Editing a nanobody against a bacterial DUF86 domain-containing protein

The starting design is a nanobody (VHH) that sits against a mostly helical surface of its target, a bacterial DUF86 domain-containing protein. All structures and binding effects described here are computed estimates that experiments would have to confirm.

Target sequence: MERIRQKIGRINEHLSIIRAIKDDCSRKFAVDPIYRGALLHYLYLLSDGCIVLAELVIKHKGLRLPQSYAESFDILGESKVLDEDFAYRFASIAGFRNFLAHDYEKIDQEVICGAIMNSLNDVDIFLQHIRKSMGLVG

Starting binder sequence: ELQLVESGGGLVQAGGSLTVSCAASGRSIARLITGWSRQAPGKERELVAVIWLFLSPYYADTVKGRFTISRDNAKNTLYLQMNSLKPEDTAMYYCAAIDFGGSFKEYWGQGTQVTVSG

Co-folded model of the target and the binder:
Amino acid sequence: MERIRQKIGRINEHLSIIRAIKDDCSRKFAVDPIYRGALLHYLYLLSDGCIVLAELVIKHKGLRLPQSYAESFDILGESKVLDEDFAYRFASIAGFRNFLAHDYEKIDQEVICGAIMNSLNDVDIFLQHIRKSMGLVG
Amino acid sequence: ELQLVESGGGLVQAGGSLTVSCAASGRSIARLITGWSRQAPGKERELVAVIWLFLSPYYADTVKGRFTISRDNAKNTLYLQMNSLKPEDTAMYYCAAIDFGGSFKEYWGQGTQVTVSG
Repeated sequence: MERIRQKIGRINEHLSIIRAIKDDCSRKFAVDPIYRGALLHYLYLLSDGCIVLAELVIKHKGLRLPQSYAESFDILGESKVLDEDFAYRFASIAGFRNFLAHDYEKIDQEVICGAIMNSLNDVDIFLQHIRKSMGLVG
Repeated sequence: ELQLVESGGGLVQAGGSLTVSCAASGRSIARLITGWSRQAPGKERELVAVIWLFLSPYYADTVKGRFTISRDNAKNTLYLQMNSLKPEDTAMYYCAAIDFGGSFKEYWGQGTQVTVSG
């Protein structure tokens, strides 16, 4: 339980940092390697944190072991920790984390700066569902 | 293999409305980033609208309030409803999908022409 609380706190910290810098993305991402490195790194930590949190909850609740990072979210949906439709869609964050590590240069910066930045609020919904399922006060 | 086929383009008068569709086949688009881009003659391709996770879609500033993107996962189809059309909306409209699972992959349709006259 304490590790789950700590991980939620780290995810919130990474969200706060990304939100503090996200409005500069369209202007700086292509031309400022320090900005780009920081944004991509915190996006990686955020997505990785969500995967680790899902695994911690699976272990805490004694659920079946996932065979992939994406399956961790499917298991949480099956167990009603997450809404099933939400869990199915949110599982794509596992692929996104891998993309950030290996392939980020292949995507249009407008997708990163616009569409992906709009999706940060889905992490809040994920945390809300986890807190509710775990009986944690927000 | 995911395939994307646009339809519904055509000629429409300024101020009018049009819906373009993108039928996906080969696999589900529900977990993919999906969206529309457009390219006018002599111009760079620009992102128009995108759906990914659960939250509200992203729209380019030039189309906000006039265009609505939606996705019907049961029909595996993406839509773009275009209202209050202007001559500057004239472009080839492309459906696209981005898959982060495994290796990064990007899929594009062939495009459907939208022409706004008047």

Residues are numbered sequentially along each chain, not by an antibody scheme. All three binding loops reach the target. In CDR1, Arg31 forms a salt bridge with target Asp74. In CDR2, Trp52 lies against target Phe96 and Ile116, while in CDR3, Phe100 and Phe104 cover target Phe99 and Ile107. Each design applies several edits to the template, the best binder so far, and edits always refer to binder residues.

The first design is p.Arg31His + p.Leu53Arg + p.Phe104Tyr. Besides its salt bridge, Arg31 hydrogen-bonds to the backbone of target Tyr88. Leu53 rests against target Phe90, and Phe104 against target Phe99 and Ile107. Once these edits are made, binding is expected to fall sharply, so the template stays. The variant cannot be placed reliably, which leaves its contacts unknown. Losing a salt bridge and pushing a charge against an aromatic ring are both plausible costs.

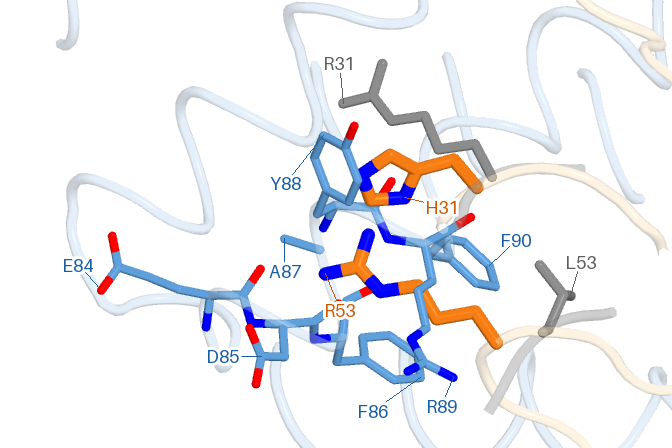
Edits p.Leu53Arg + p.Arg31His overlaid on the template's pose near target Tyr88 and Phe90, with old side chains gray, new ones orange and target residues blue. Dashes in these pictures mark polar contacts in a single prediction; the text counts only contacts that most of the models share.

Next comes p.Pro57Ile + p.Phe100Ile + p.Phe104Ser. Pro57 grazes target Asn118, and the two phenylalanines share a patch around target Phe96, Phe99 and Ile107. The prediction flags a large affinity loss. No dependable pose emerges, perhaps because smaller side chains cannot cover this hydrophobic patch.

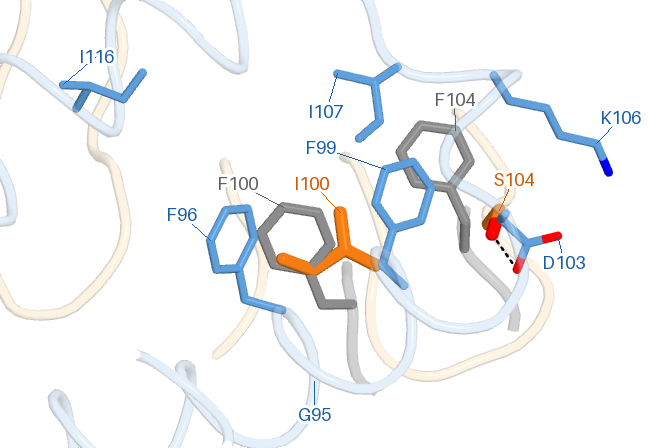
Edits p.Phe100Ile + p.Phe104Ser with target Phe96, Phe99 and Ile107.

In p.Ala30Gly + p.Leu53Met + p.Phe104Tyr, the outgoing residues meet target Tyr88, Phe90 and Phe99, respectively. Swapping these edits in is predicted to make a stronger binder, which becomes the template. Gly30 only brushes target Tyr88, but binder Ser28 gains a hydrogen bond to that residue. Met53 stays against target Phe90, and Tyr104 keeps the old ring's contacts while its backbone hydrogen-bonds to target Asp103. Preserving hydrophobic packing while adding polar contacts probably helps, though no single edit can take the credit.

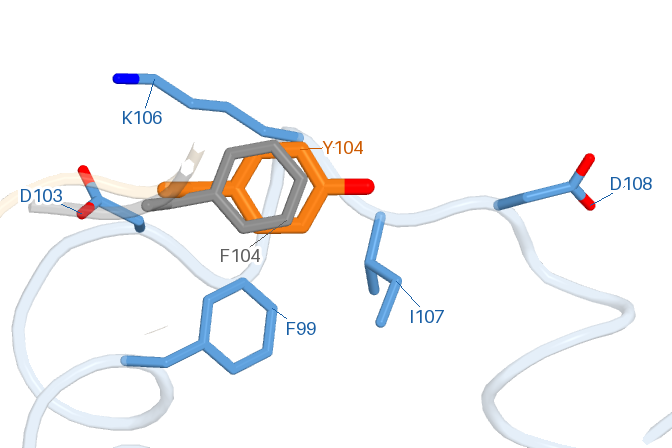
Edit p.Phe104Tyr with target Phe99, Asp103, Lys106 and Ile107.

The following design is p.Ile33Phe + p.Tyr58Leu + p.Gly102Gln. Ile33 contacts target Ile116, Tyr58 lies along target Gly114, Ala115 and Asn118, and Gly102 skims target Asp103. When these edits enter the template, predicted binding declines steeply. The pose is uncertain, but leucine may suit the flat glycine-alanine stretch of helix less well than a ring does.

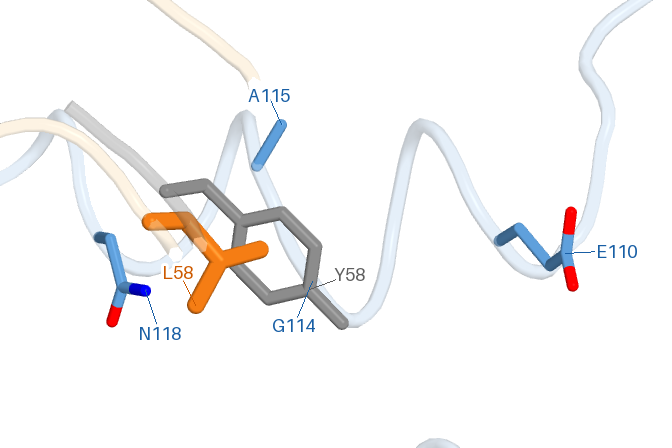
Edit p.Tyr58Leu with target Gly114, Ala115 and Asn118.

The design p.Gly30Gln + p.Tyr58Thr + p.Glu106Met changes the same tyrosine, along with Gly30, which lightly touches target Tyr88, and Glu106, which lightly touches target Lys106. With these in place, binding is expected to drop far below the template's. No reliable contacts can be read, although the repeated removal of Tyr58 makes it a suspect.

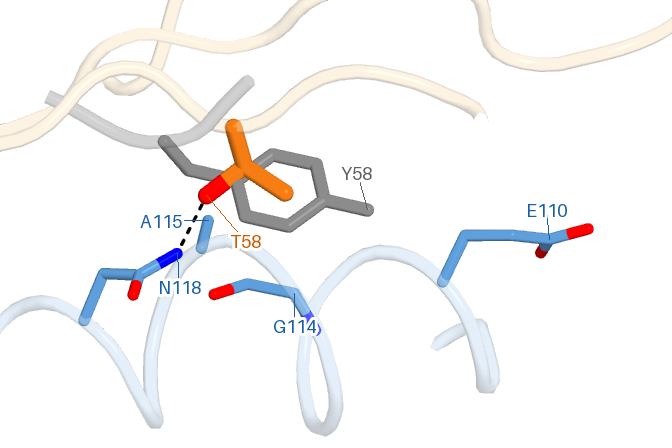
Edit p.Tyr58Thr with target Glu110, Gly114 and Ala115.

In p.Leu55Ser + p.Pro57Thr + p.Tyr104Phe, the outgoing Leu55 leans on target Ile125, while the backbones of Pro57 and Tyr104 bond to target Asn118 and Asp103. The computed flag is a large affinity loss, with no settled pose. Phe104 was compatible with the starting interface, so that reversion alone seems an unlikely explanation.

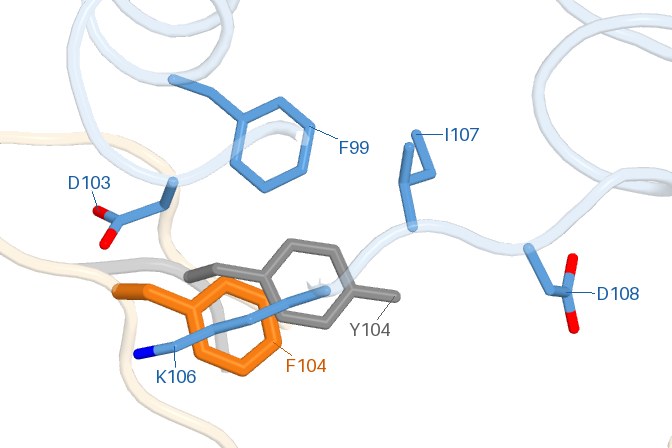
Edit p.Tyr104Phe with target Phe99, Asp103 and Ile107.

Next is p.Ser28Thr + p.Gly30Ala + p.Ser103Asp. Ser28 hydrogen-bonds to target Tyr88, Gly30 brushes it, and Ser103 grazes target Asp103. This swap is predicted to leave about as good a binder, and the template stays. Thr28 loses the hydrogen bond, Ala30 regains packing against target Tyr88, and the new aspartate sits near the like charge of target Asp103. Small gains and costs may cancel.

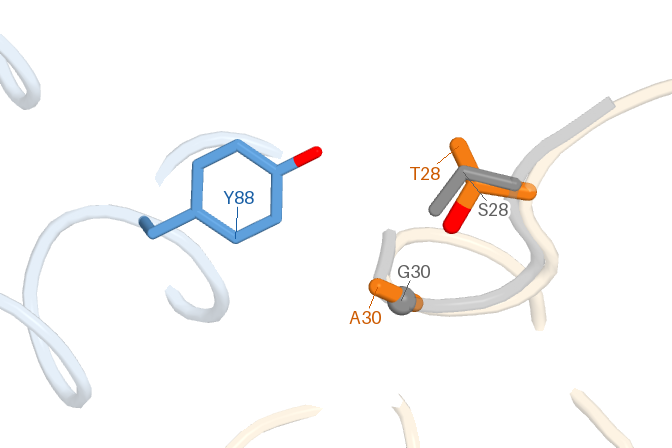
Edits p.Gly30Ala + p.Ser28Thr with target Tyr88.

The design p.Ser28Gly + p.Phe54Leu + p.Leu55Asp also replaces the serine bonded to target Tyr88. Phe54 rests on target Asp85 and Phe86, and Leu55 on target Ile125. When these edits are introduced, predicted binding improves, and all three join the template. Leu54 fits against target Phe86, Arg89 and Asp122, and Asp55 forms a salt bridge with target Arg89. That charge pairing and the new fit plausibly outweigh the contact lost at Gly28 and some reduced packing by binder Tyr58.

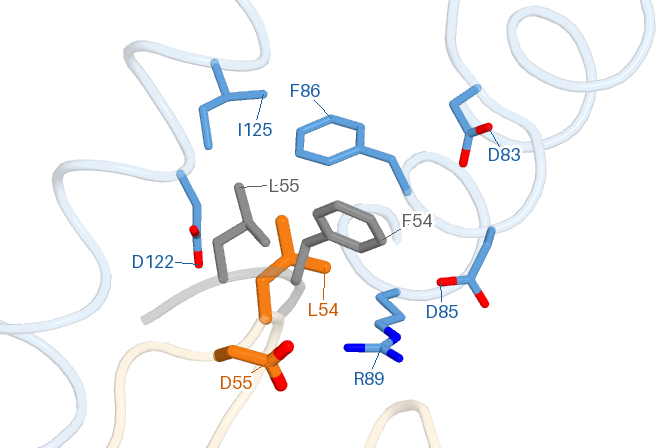
Edits p.Phe54Leu + p.Leu55Asp with target Phe86, Arg89 and Asp122.

In p.Asp55Arg + p.Pro57Ala + p.Tyr58Asn, the outgoing Asp55 pairs with target Arg89, Pro57 bonds through its backbone to target Asn118, and Tyr58 covers target Gly114. Once all three are changed, binding is expected to decrease greatly. Asn58 gains a hydrogen bond to target Asn118, but Ala57 loses one, Arg55 finds no steady partner, and binder Leu54 loses its backbone bond to target Asp122. Reversing the charge beside target Arg89 probably contributes.

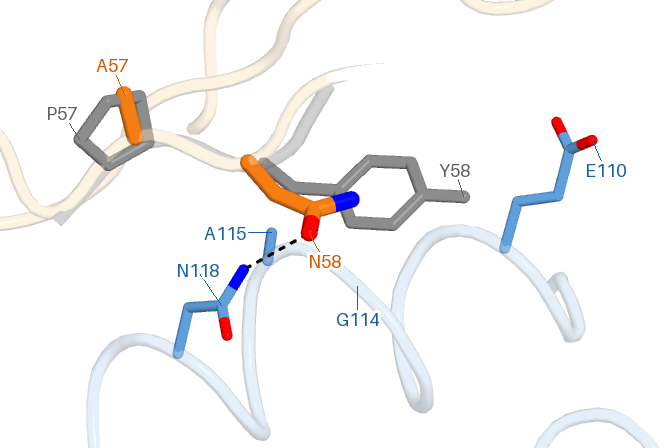
Edits p.Tyr58Asn + p.Pro57Ala with target Gly114 and Asn118.

Then comes p.Thr34Val + p.Leu54Phe + p.Pro57Thr. Thr34 has no lasting target contact, Leu54 nestles against target Phe86 and Arg89, and Pro57 bonds to target Asn118. The prediction flags a severe affinity loss and gives no trustworthy pose. Earlier templates carried Phe54, so the contacts offer no clear explanation.

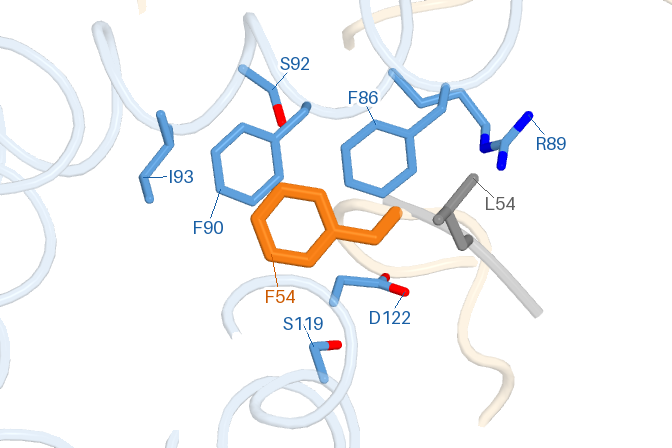
Edit p.Leu54Phe with target Phe86, Arg89 and Asp122.

In p.Ile33Leu + p.Pro57Thr + p.Lys105Arg, the outgoing Ile33 touches target Val111, Pro57 bonds to target Asn118, and Lys105 has no steady partner. Swapping these in yields a stronger predicted binder and a new template. The edited positions keep the same contacts, so the benefit may be indirect. Binder Ser56 and Tyr58 gain hydrogen bonds to target Asp122 and Glu110, although CDR3 gives up some contact. Replacing the rigid proline may let its neighbours settle, but Thr57 also appears in designs that fare badly, so context matters.

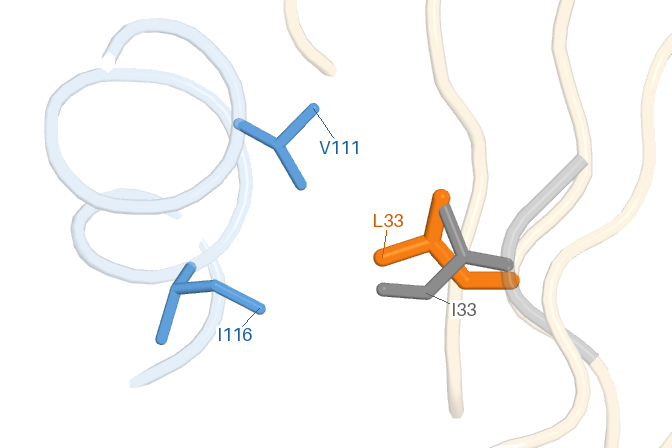
Edit p.Ile33Leu with target Val111 and Ile116.

The next design is p.Trp52Tyr + p.Ser56Leu + p.Phe100Gln. Trp52 and Ser56 hydrogen-bond to target Ser92 and Asp122, and both Trp52 and Phe100 press against target Phe96. When the edits are introduced, modelled binding declines sharply. The binder has no clear placement, possibly because it has less nonpolar surface to offer the target's hydrophobic patch.

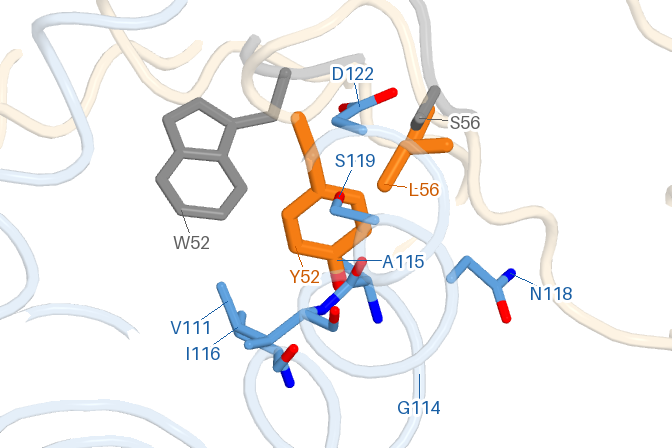
Edits p.Trp52Tyr + p.Ser56Leu overlaid on the template's pose near target Ile116, Ser119 and Asp122.

The design p.Met53Tyr + p.Leu54Lys + p.Gly102Leu alters the residues lying against target Phe90 and Phe86, plus a glycine whose backbone bonds to target Asn98. For this variant, binding is expected to fall well below the template's. Its pose is unresolved, but extra bulk at binder positions 53 and 102, or a lysine beside target Arg89, could each interfere.

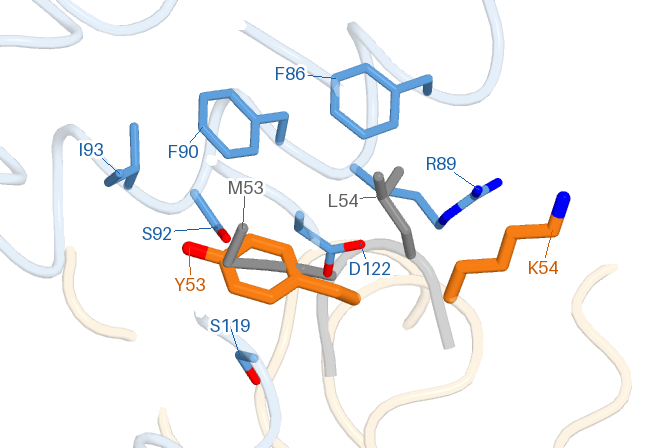
Edits p.Met53Tyr + p.Leu54Lys with target Phe86, Arg89 and Phe90.

In p.Leu54Asn + p.Gly102Arg + p.Ser103Gly, the outgoing Leu54 meets target Phe86 and Ile125, Gly102 bonds to target Asn98, and Ser103 skims target Asp103. The flag is a large predicted affinity loss, with no dependable pose. Polar asparagine may suit leucine's hydrophobic neighbours poorly, and CDR3 may need glycine's flexibility at position 102.

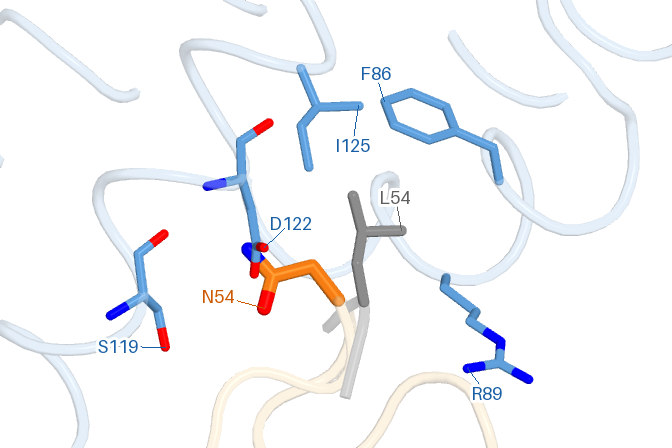
Edit p.Leu54Asn overlaid on the template's pose near target Phe86, Arg89 and Ile125.

The design p.Leu54Ile + p.Ser56Ala + p.Ser103Gly revisits two of those positions and replaces the serine bonded to target Asp122. The swap is predicted to give a roughly equal binder, so the template is kept. Ile54 preserves most of leucine's contacts and reaches target Phe90. Ala56 loses the hydrogen bond but rests against target Asn118 and Ser119, and Gly103 stays peripheral. Binder Trp52 loses some contacts while Phe100 reaches target Ile116, suggesting that new packing offsets the losses.

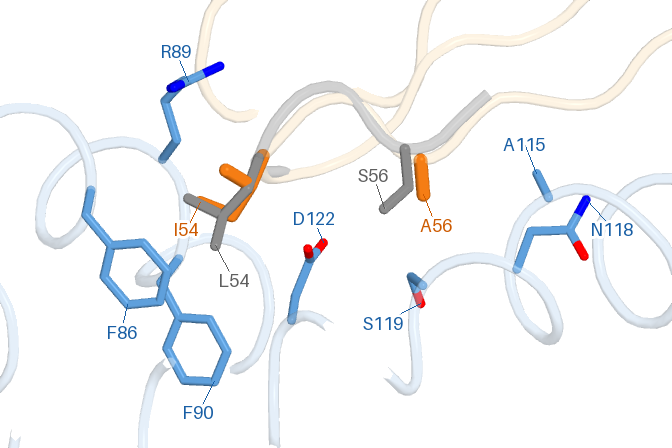
Edits p.Leu54Ile + p.Ser56Ala with target Phe86, Phe90, Ser119 and Asp122.

Next is p.Trp52Gln + p.Tyr58Phe + p.Ser103Asn. Trp52 and Tyr58 combine ring packing with hydrogen bonds to target Ser92 and Glu110, while Ser103 grazes target Asp103. When these edits enter the template, computed binding drops steeply. No pose is reliable, but glutamine lacks tryptophan's broad ring and phenylalanine lacks tyrosine's hydroxyl, and either difference could matter.

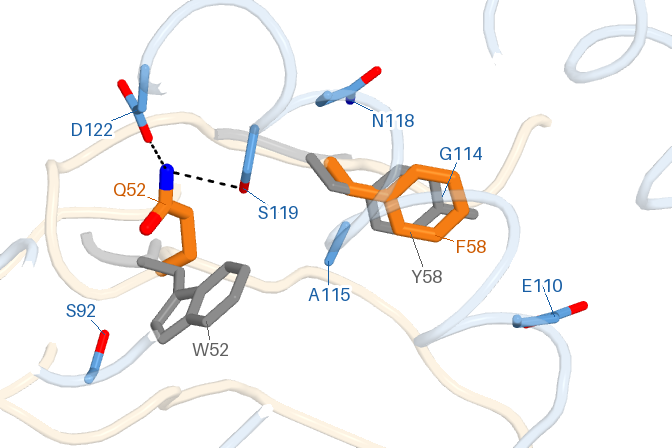
Edits p.Trp52Gln + p.Tyr58Phe with target Ser92, Glu110 and Ala115.

In p.Trp52His + p.Asp55Val + p.Ser56Tyr, the outgoing residues make polar contacts with target Ser92, Arg89 and Asp122, respectively. Once they are replaced, binding is expected to decrease greatly. The placement is uncertain, though a smaller ring, a missing salt bridge and a bulky substitute for serine are all possible causes.

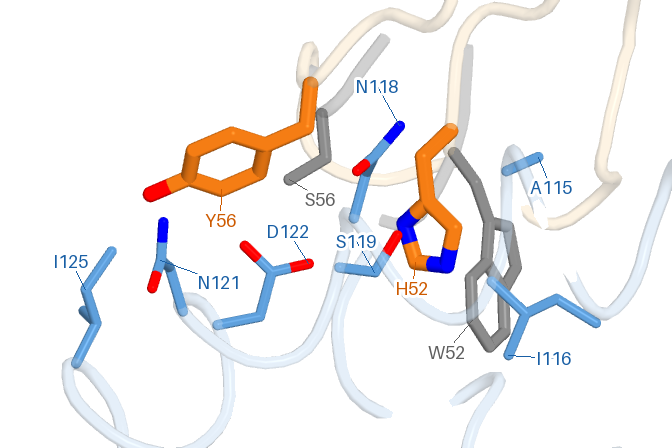
Edits p.Trp52His + p.Ser56Tyr with target Ile116, Ser119 and Asp122.

Then comes p.Tyr58Arg + p.Gly102Ala + p.Tyr104Thr. Tyr58 bonds to target Glu110, Gly102 bonds to target Asn98, and Tyr104 spans target Phe99, Asp103, Lys106 and Ile107. The prediction flags a large affinity loss. Arg58 lies on the helix without pairing with target Glu110, and Ala102 loses its hold. Thr104 adds a hydrogen bond to target Asp103 but no longer reaches Lys106 or Ile107. The added bond apparently cannot repay these losses.

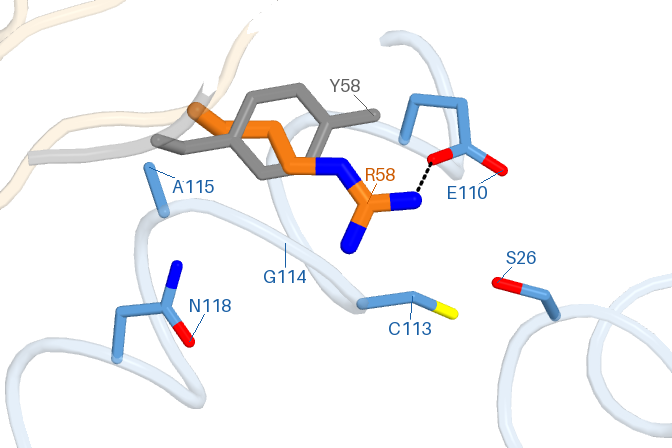
Edit p.Tyr58Arg with target Glu110, Gly114 and Ala115.

The best design overall carries p.Ser28Gly + p.Ala30Gly + p.Ile33Leu + p.Leu53Met + p.Phe54Leu + p.Leu55Asp + p.Pro57Thr + p.Phe104Tyr + p.Lys105Arg. It is predicted to bind far better than the start, and its interface is modelled with confidence.

Final binder sequence: ELQLVESGGGLVQAGGSLTVSCAASGRGIGRLLTGWSRQAPGKERELVAVIWMLDSTYYADTVKGRFTISRDNAKNTLYLQMNSLKPEDTAMYYCAAIDFGGSYREYWGQGTQVTVSG

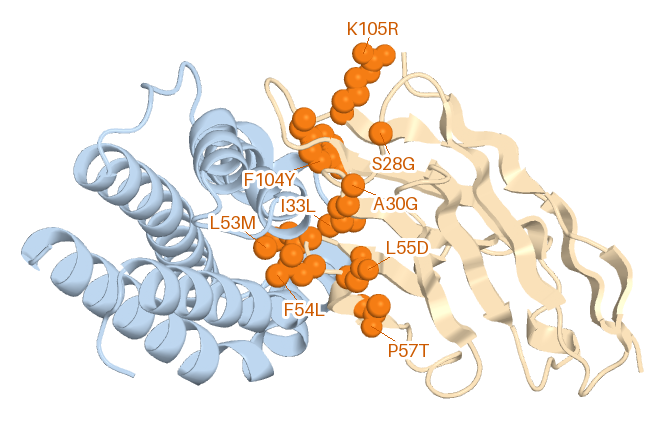
The whole final complex, with the target pale blue, the binder pale orange and side chains that differ from the start as orange spheres.

Against this target, the predictions favor a hydrophobic centre with well-matched polar contacts around it. Binder Trp52, Phe100 and an aromatic residue at 104 cover target Phe96, Phe99, Ile107 and Ile116. Methionine or leucine at binder position 53, and leucine or isoleucine at 54, suit target Phe90 and Phe86. Binder Arg31 and Asp55 supply opposite charges to target Asp74 and Arg89, and binder Tyr58 lies along a helix while bonding to target Glu110. A small residue is favored at binder position 56, and glycine at 102.

The predictions disfavor shrinking the central aromatics, replacing Tyr58, putting positive charge at binder positions 53 to 55, and adding bulk at 56 or 102. Because every edit comes with others, each of these preferences is an inference from combinations.